Scientist: The target is a bacterial ester cyclase, with this sequence: MTIFSRLVLAAAVLTGASGATAQTMTEAQARAAIAPWYSLFNVTSRGDVKTIQEQVLTPDYESCAGYLPGECWGRDTSIKVVGNFTNTIPDMKFDIKEVLVAGDRVVVRGEVTGTPAGDLFGVPHSGKSFRMMAIDIQTIKDGKISRTFHMENWLSALGQLRAR

The starting minibinder is: MEKTYVETLDREVKGHPAKIDVYKAKNEDGNNVKVLDFFILYDGINWYQGEEPLILSDDDFLSFIASGADAAVLQELYDKLEASR

The two are predicted to dock like this:
Amino acid sequence: MTIFSRLVLAAAVLTGASGATAQTMTEAQARAAIAPWYSLFNVTSRGDVKTIQEQVLTPDYESCAGYLPGECWGRDTSIKVVGNFTNTIPDMKFDIKEVLVAGDRVVVRGEVTGTPAGDLFGVPHSGKSFRMMAIDIQTIKDGKISRTFHMENWLSALGQLRAR
Amino acid sequence: MEKTYVETLDREVKGHPAKIDVYKAKNEDGNNVKVLDFFILYDGINWYQGEEPLILSDDDFLSFIASGADAAVLQELYDKLEASR
């Protein structure tokens, strides 16, 4: 009767389109793919910025915080920008709060904290710290990040740094 | 300080056209900097300029633009204009 038919169907469904169609990424797989990227924003404890980004990002990687559609920056620019946090926000921390998986997309909500070492984006140095929300949409391709859409609440962060 | 025009970045804030004029210069110590002037076409007629230019090292300018933090500065200018009317 139906037991063998169900087993054959289950096996066919489980194997999917062999070699051509990826199954939905699990949360564990998503966390493993993105973890080296987020280690870079824990600046006091991070490894080598260039080495990690070359391992975790595709060569055609784009970082897009874009005010306009299509305003994106390549991997070499990302290496410079992320590397510069040693100089600007040397105690930066990124605390992952939530990870959601949707196909080849990983949505990360996090909390960023830091104490600027000097003036930051026009705000005079005061020794104050900030705390802001960040949201990233990571596109995963072959286990690497090929694109980050990201927003950080710099309006709140800069306001906190200005407050008396 | 003496400055040389580099580019204008077209922007928008709260449905108003905005722009950032970018200049290169040397600061008092002789180091290369970017000088940014922020403008909002707030009333549809006049460009309202921020009171002070933003002066950033070349590395900080790259970080500022790549992070999208320039939008926060335009929002602050918009909020000041709203508060002053």

Colleague: All structures and binding effects here are computed rather than measured, so they may be mistaken.

Scientist: In L54R+Q75N, the binder's Leu54, on a strand, starts out against the target's Phe121, and Gln75, in its second helix, against the target's Leu155. How does the variant's predicted affinity compare with the starting template's?

Colleague: It falls far short, and no reliable binding pose emerges. Arginine puts a charge beside an aromatic ring that had a hydrophobic partner, and asparagine shortens the reach toward Leu155. Either could contribute.

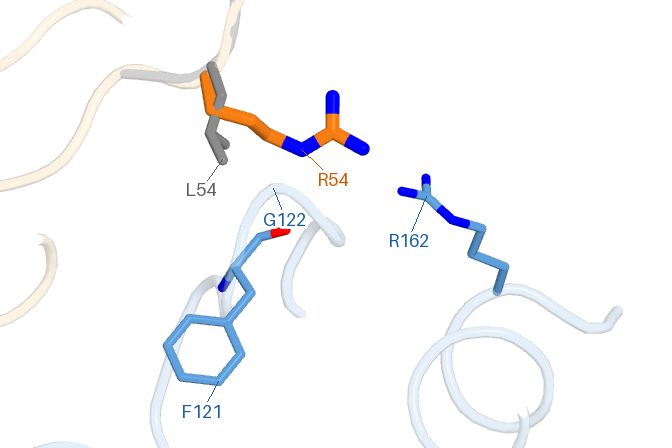
L54R laid onto the earlier design's pose near Phe121, Gly122 and Arg162, with the old side chain gray, the new one orange and target residues blue. The close-ups each come from a single predicted structure, whose polar contacts are dashed; the description keeps to bonds found in a majority of the models.

Scientist: In the binder's second helix, Ala72 rests on the target's Trp154 and Leu155, while Glu76 touches Leu155 and forms a salt bridge with the target's Arg162. Does A72L+E76Q leave predicted affinity intact?

Colleague: No, it drops sharply, and the binder's placement becomes uncertain. Leucine may crowd a spot that suits a methyl group, and neutral glutamine cannot form the salt bridge. This variant doesn't separate the two effects.

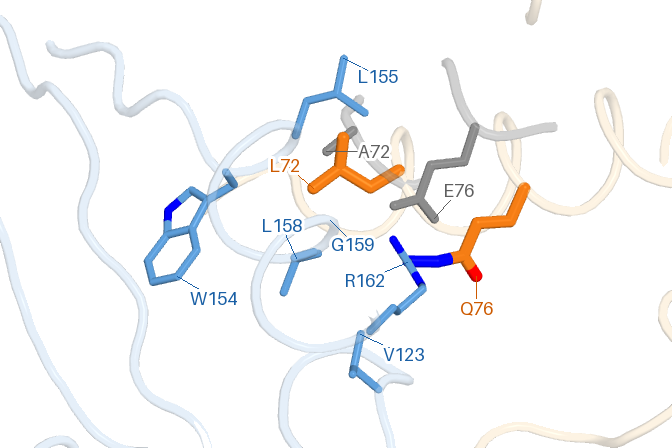
A72L+E76Q with the target's Val123, Trp154, Leu155, Leu158, Gly159 and Arg162.

Scientist: The binder's Arg11, on its first strand, pairs with the target's Glu71, and Ile65, in its first helix, lies against the target's Trp73. Does R11P+I65M make a better or a worse binder in the predictions?

Colleague: A much worse one, with no trustworthy pose. Proline removes the positive charge and lacks the backbone NH that strands use to pair. Methionine is more flexible than isoleucine and may fit Trp73 less snugly, though I can't single out either mutation.

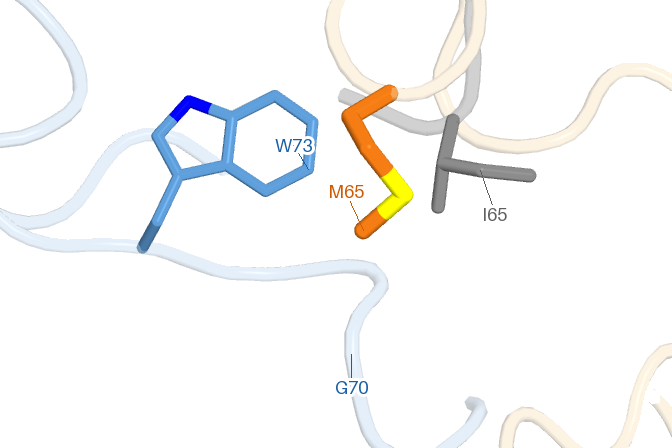
I65M beside the target's Gly70 and Trp73.

Scientist: F38Y changes a residue on the binder's third strand that has no consistent contact with the target. Is it predicted to bind worse than the template?

Colleague: Yes, it is worse. Tyr38 makes no lasting contact either. Elsewhere, the binder's Ser67 gains a contact with the target's Trp154, while Leu54 loses Phe121. The added hydroxyl might shift the binder's own packing, but that is an inference.

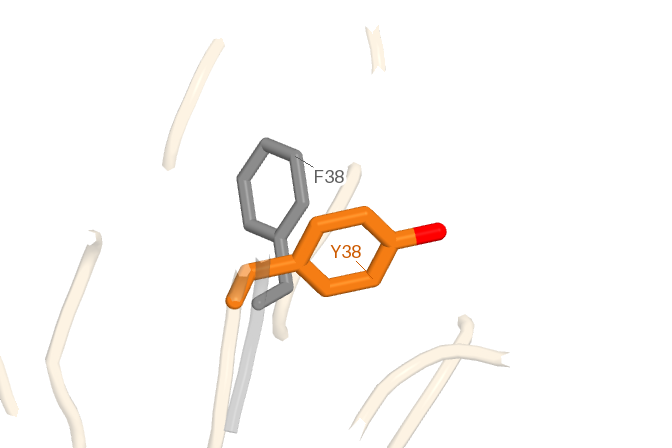
F38Y, with no target residue close enough to draw.

Scientist: Two binder strand residues sit at the edge of the interface: Glu12 grazes the target's Tyr67, and Leu56 brushes its Phe121 and Gly122. True or false: E12D+L56K is predicted to favor binding.

Colleague: False; it is expected to disfavor binding strongly, and the complex has no dependable arrangement. Such light contacts hardly explain that. Aspartate suits strands poorly, and lysine replaces a hydrophobic side chain with a charged one, so the binder's fold may suffer.

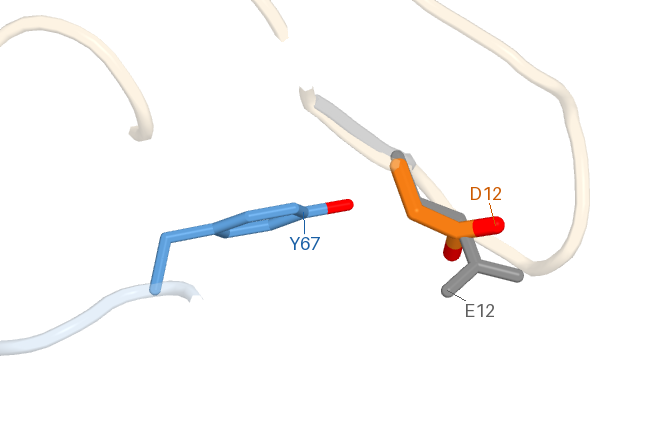
E12D laid onto the earlier design's pose, beside the target's Tyr67.

Scientist: Asp59, in the binder's first helix, only just reaches the target's Asn84, and Ala72 sits on Trp154 and Leu155. Is D59E+A72V bad news for predicted binding?

Colleague: Yes, very bad news, and the pose is again unresolved. Valine branches next to the backbone, which is awkward in a helix and perhaps against Trp154. Glutamate keeps the charge but moves it outward. Their separate effects are unknown.

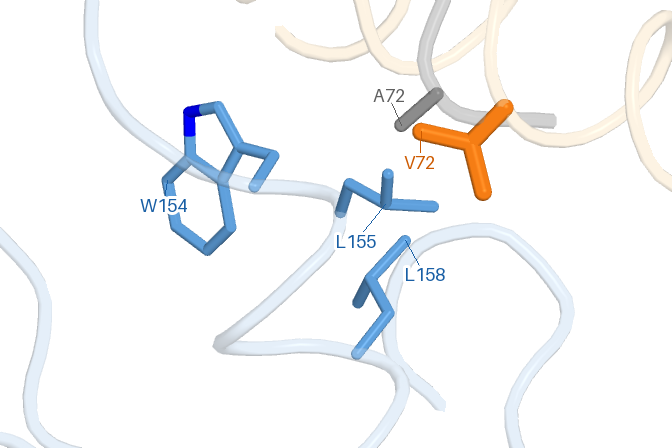
A72V with the target's Trp154, Leu155 and Leu158.

Scientist: Gly50 is in a binder loop and makes no regular contact with the target. How does G50A compare with the template in predicted affinity?

Colleague: It outperforms it, so G50A joins the template. Ala50 has no steady hold on the target either, so contacts don't explain the gain. Alanine restricts the backbone more than glycine and may stabilize the loop.

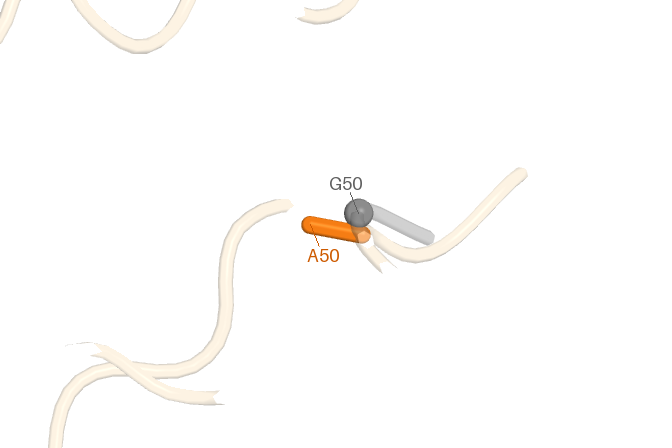
G50A, with no target residue near enough to show.

Scientist: A72F puts an aromatic ring where the binder's alanine meets Trp154 and Leu155. Does predicted affinity stay intact?

Colleague: No, it drops. Phe72 keeps Leu155 and reaches the target's Val123, Leu158 and Gly159, and the binder's Glu76 now packs against Arg162. But position 72 loses Trp154. The ring seems to settle on neighboring surface, and those extra contacts apparently don't replace alanine's close fit.

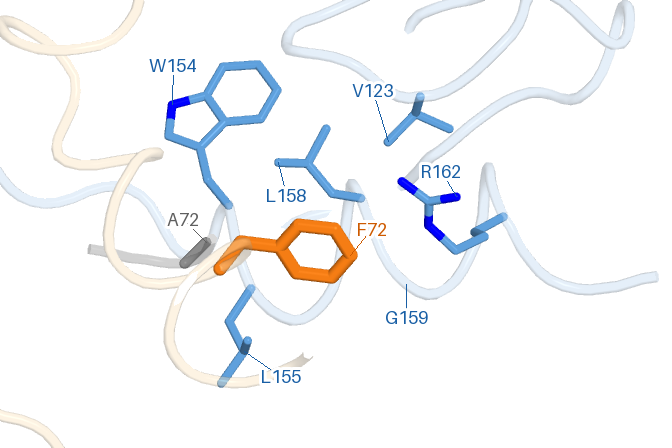
A72F among the target's Val123, Trp154, Leu155, Leu158, Gly159 and Arg162.

Scientist: Asp60, in the binder's first helix, hydrogen-bonds to the target's Asn84, and Gln75 leans on Leu155. Is D60M+Q75N modelled as a better or a worse binder?

Colleague: A worse one. Met60 trades the hydrogen bond for packing on Phe121, and Asn75 still touches Leu155. The binder's Asp59 now rests against Asn84, and its Ser63 hydrogen-bonds to the backbone of the target's Val81. Those contacts look reasonable and don't reveal which mutation is costly.

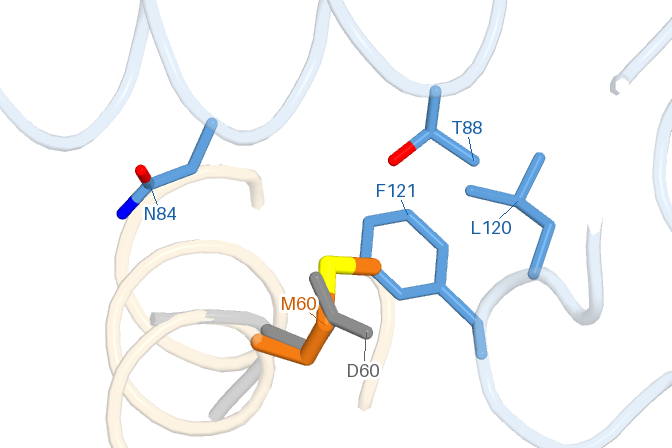
D60M with the target's Asn84, Thr88, Leu120 and Phe121.

Scientist: Then take Q75N alone, shortening the glutamine that lies on Leu155. Is it predicted to bind worse than the template?

Colleague: Yes, it is. Asn75 keeps the contact, but with one less methylene it probably covers the leucine less well, and asparagine is also a poorer helix former. This mutation could account for the previous variant's decline, so Met60 remains an open question.

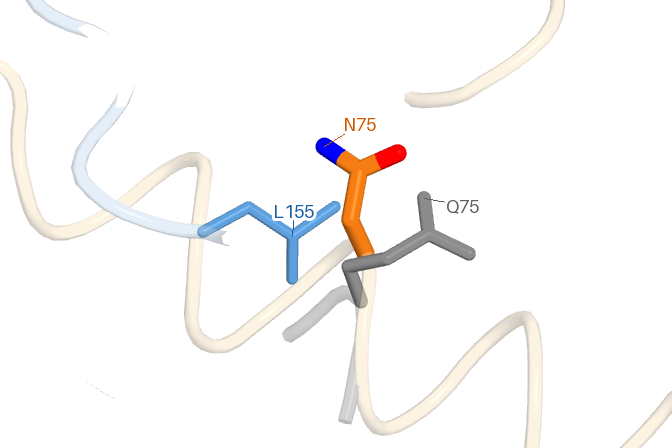
Q75N beside the target's Leu155.

Scientist: D59L replaces the binder aspartate that skims Asn84. True or false: it would favor binding in the predictions.

Colleague: False; it is predicted to be far worse, with no convincing pose. That faint contact explains little. Aspartate near the beginning of a helix often stabilizes the first turn, a job leucine cannot do and glutamate does less well. That would fit both replacements here, although D59E comes paired with another mutation.

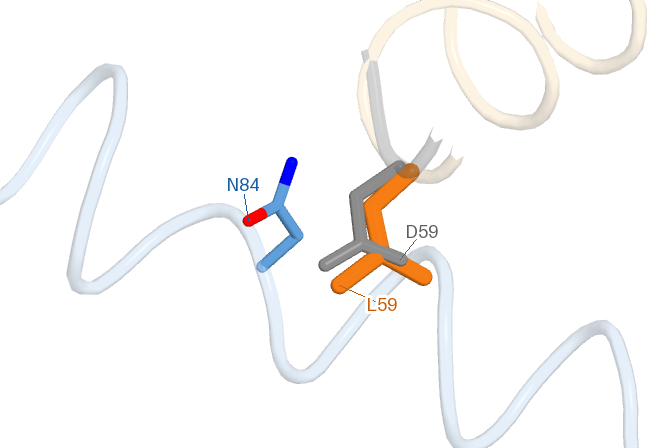
D59L laid onto the earlier design's pose, next to the target's Asn84.

Scientist: A72D puts a carboxylate in place of the binder methyl group facing Trp154 and Leu155. Is that bad news for predicted binding?

Colleague: Yes, the loss is large, and the binder finds no well-defined position. Burying a charge against hydrophobic residues is likely costly. Every variant that replaces Ala72 fares worse, which suggests a preference for something both small and nonpolar.

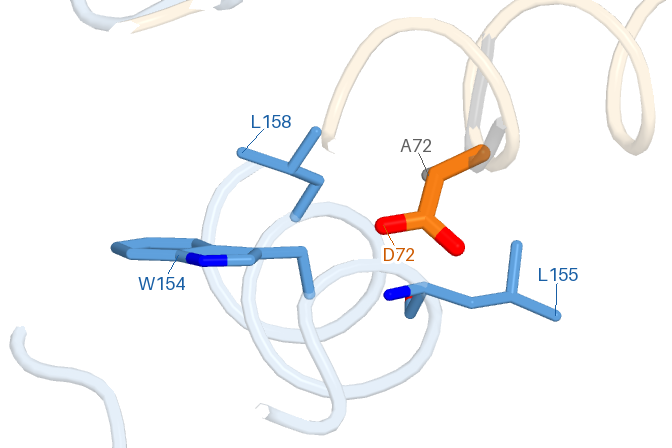
A72D laid onto the earlier design's pose, with the target's Trp154, Leu155 and Leu158.

Scientist: In the template, Asp60 hydrogen-bonds to Asn84, and Glu76 touches Leu155 and pairs with Arg162. How does D60M+E76W compare in predicted affinity?

Colleague: It comes out ahead, and both mutations enter the template. Met60 lies on Phe121, and Trp76 on the target's Leu158 and Arg162. The binder's Ser63 and Ser67 also pick up the target's Phe85, and Asp59 forms a hydrogen bond with Asn84 involving backbone. Broader hydrophobic packing, including an indole against arginine, plausibly outweighs the lost polar pairs. Neither mutation appears alone, so the credit belongs to the pair.

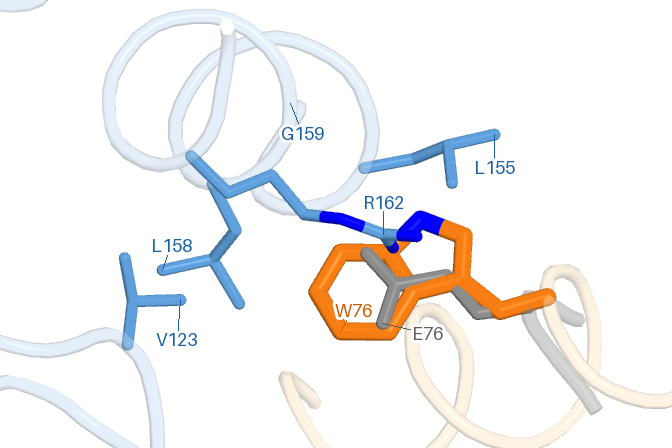
E76W with the target's Val123, Leu155, Leu158, Gly159 and Arg162.

Scientist: Phe64, in the binder's first helix, sits against the target's Phe121. Does F64L leave predicted affinity intact?

Colleague: It actually raises it, and Leu64 is carried forward. The partner is still Phe121, so the gain isn't obvious from the contacts. With the binder's Leu54, Met60, Ser63 and Ala69 around the same ring, a smaller hydrophobic side chain may fit more easily.

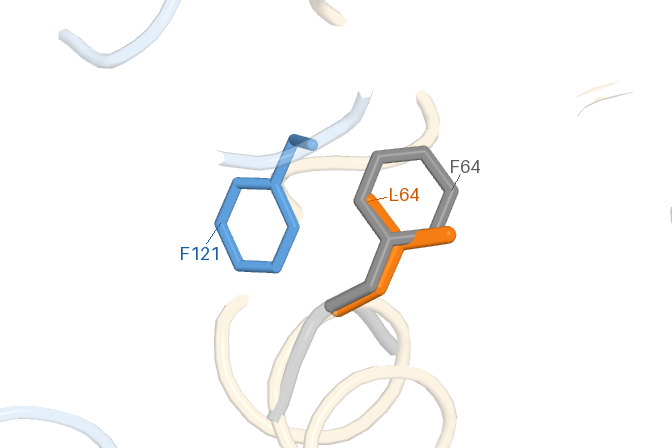
F64L beside the target's Phe121.

Scientist: Ala69, in the binder's second helix, touches both Phe121 and Trp154 of the target. Does A69L give a better or a worse predicted binder?

Colleague: A far worse one. Leu69 keeps both partners and adds Leu155, and Met60 reaches the target's Leu120. However, Leu54 loses Phe121, Ser67 loses Phe85, and Ala72 loses Trp154. The larger side chain probably acts as a wedge, lifting other parts of the binder away.

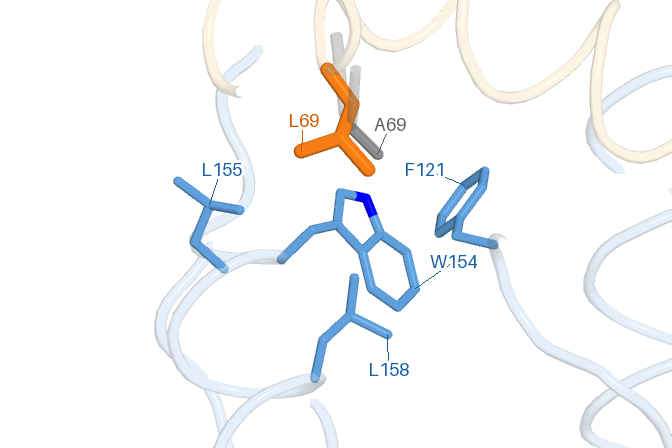
A69L among the target's Phe121, Trp154, Leu155 and Leu158.

Scientist: Which design is best overall?

Colleague: The one carrying G50A+D60M+E76W+F64L, predicted to bind far better than the start and with a confidently modelled interface. Its sequence is: MEKTYVETLDREVKGHPAKIDVYKAKNEDGNNVKVLDFFILYDGINWYQAEEPLILSDDMFLSLIASGADAAVLQWLYDKLEASR

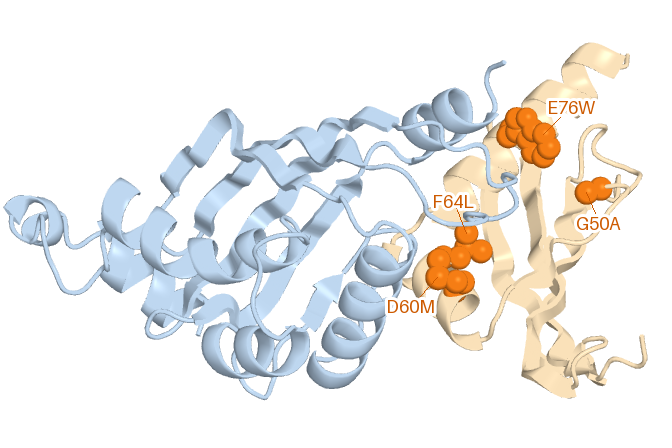
The whole final complex, with the target pale blue, the binder pale orange and the side chains that differ from the start as orange spheres.

Scientist: What does this target want from a binder?

Colleague: The predictions favor close hydrophobic packing around the target's Phe121, Trp154 and Leu155. The binder's Leu54, Met60 and Leu64 gather on Phe121, with leucine preferred to phenylalanine at 64. Small alanines at 69 and 72 sit against Trp154, and glutamine suits Leu155 better than asparagine at 75. Bulk is accepted at 76, where tryptophan lies on Arg162 and is favored together with Met60.

The binder's Leu62, Ile65 and Ala66 cover the target's Thr77, Lys80, Val81 and Trp73, and Ser63 and Ser67 meet Phe85, though none of these is tested alone. Polar links come from Arg11 to the target's Glu71, and from Asp59 and Ser63 to its Asn84.

The predictions argue against enlarging Ala69 or Ala72, putting a charge at 72, shortening Gln75 or making Asp59 hydrophobic. Away from the interface, they favor alanine over glycine at 50 and phenylalanine over tyrosine at 38. Above all, they discourage adding contacts at the cost of the close fit already there.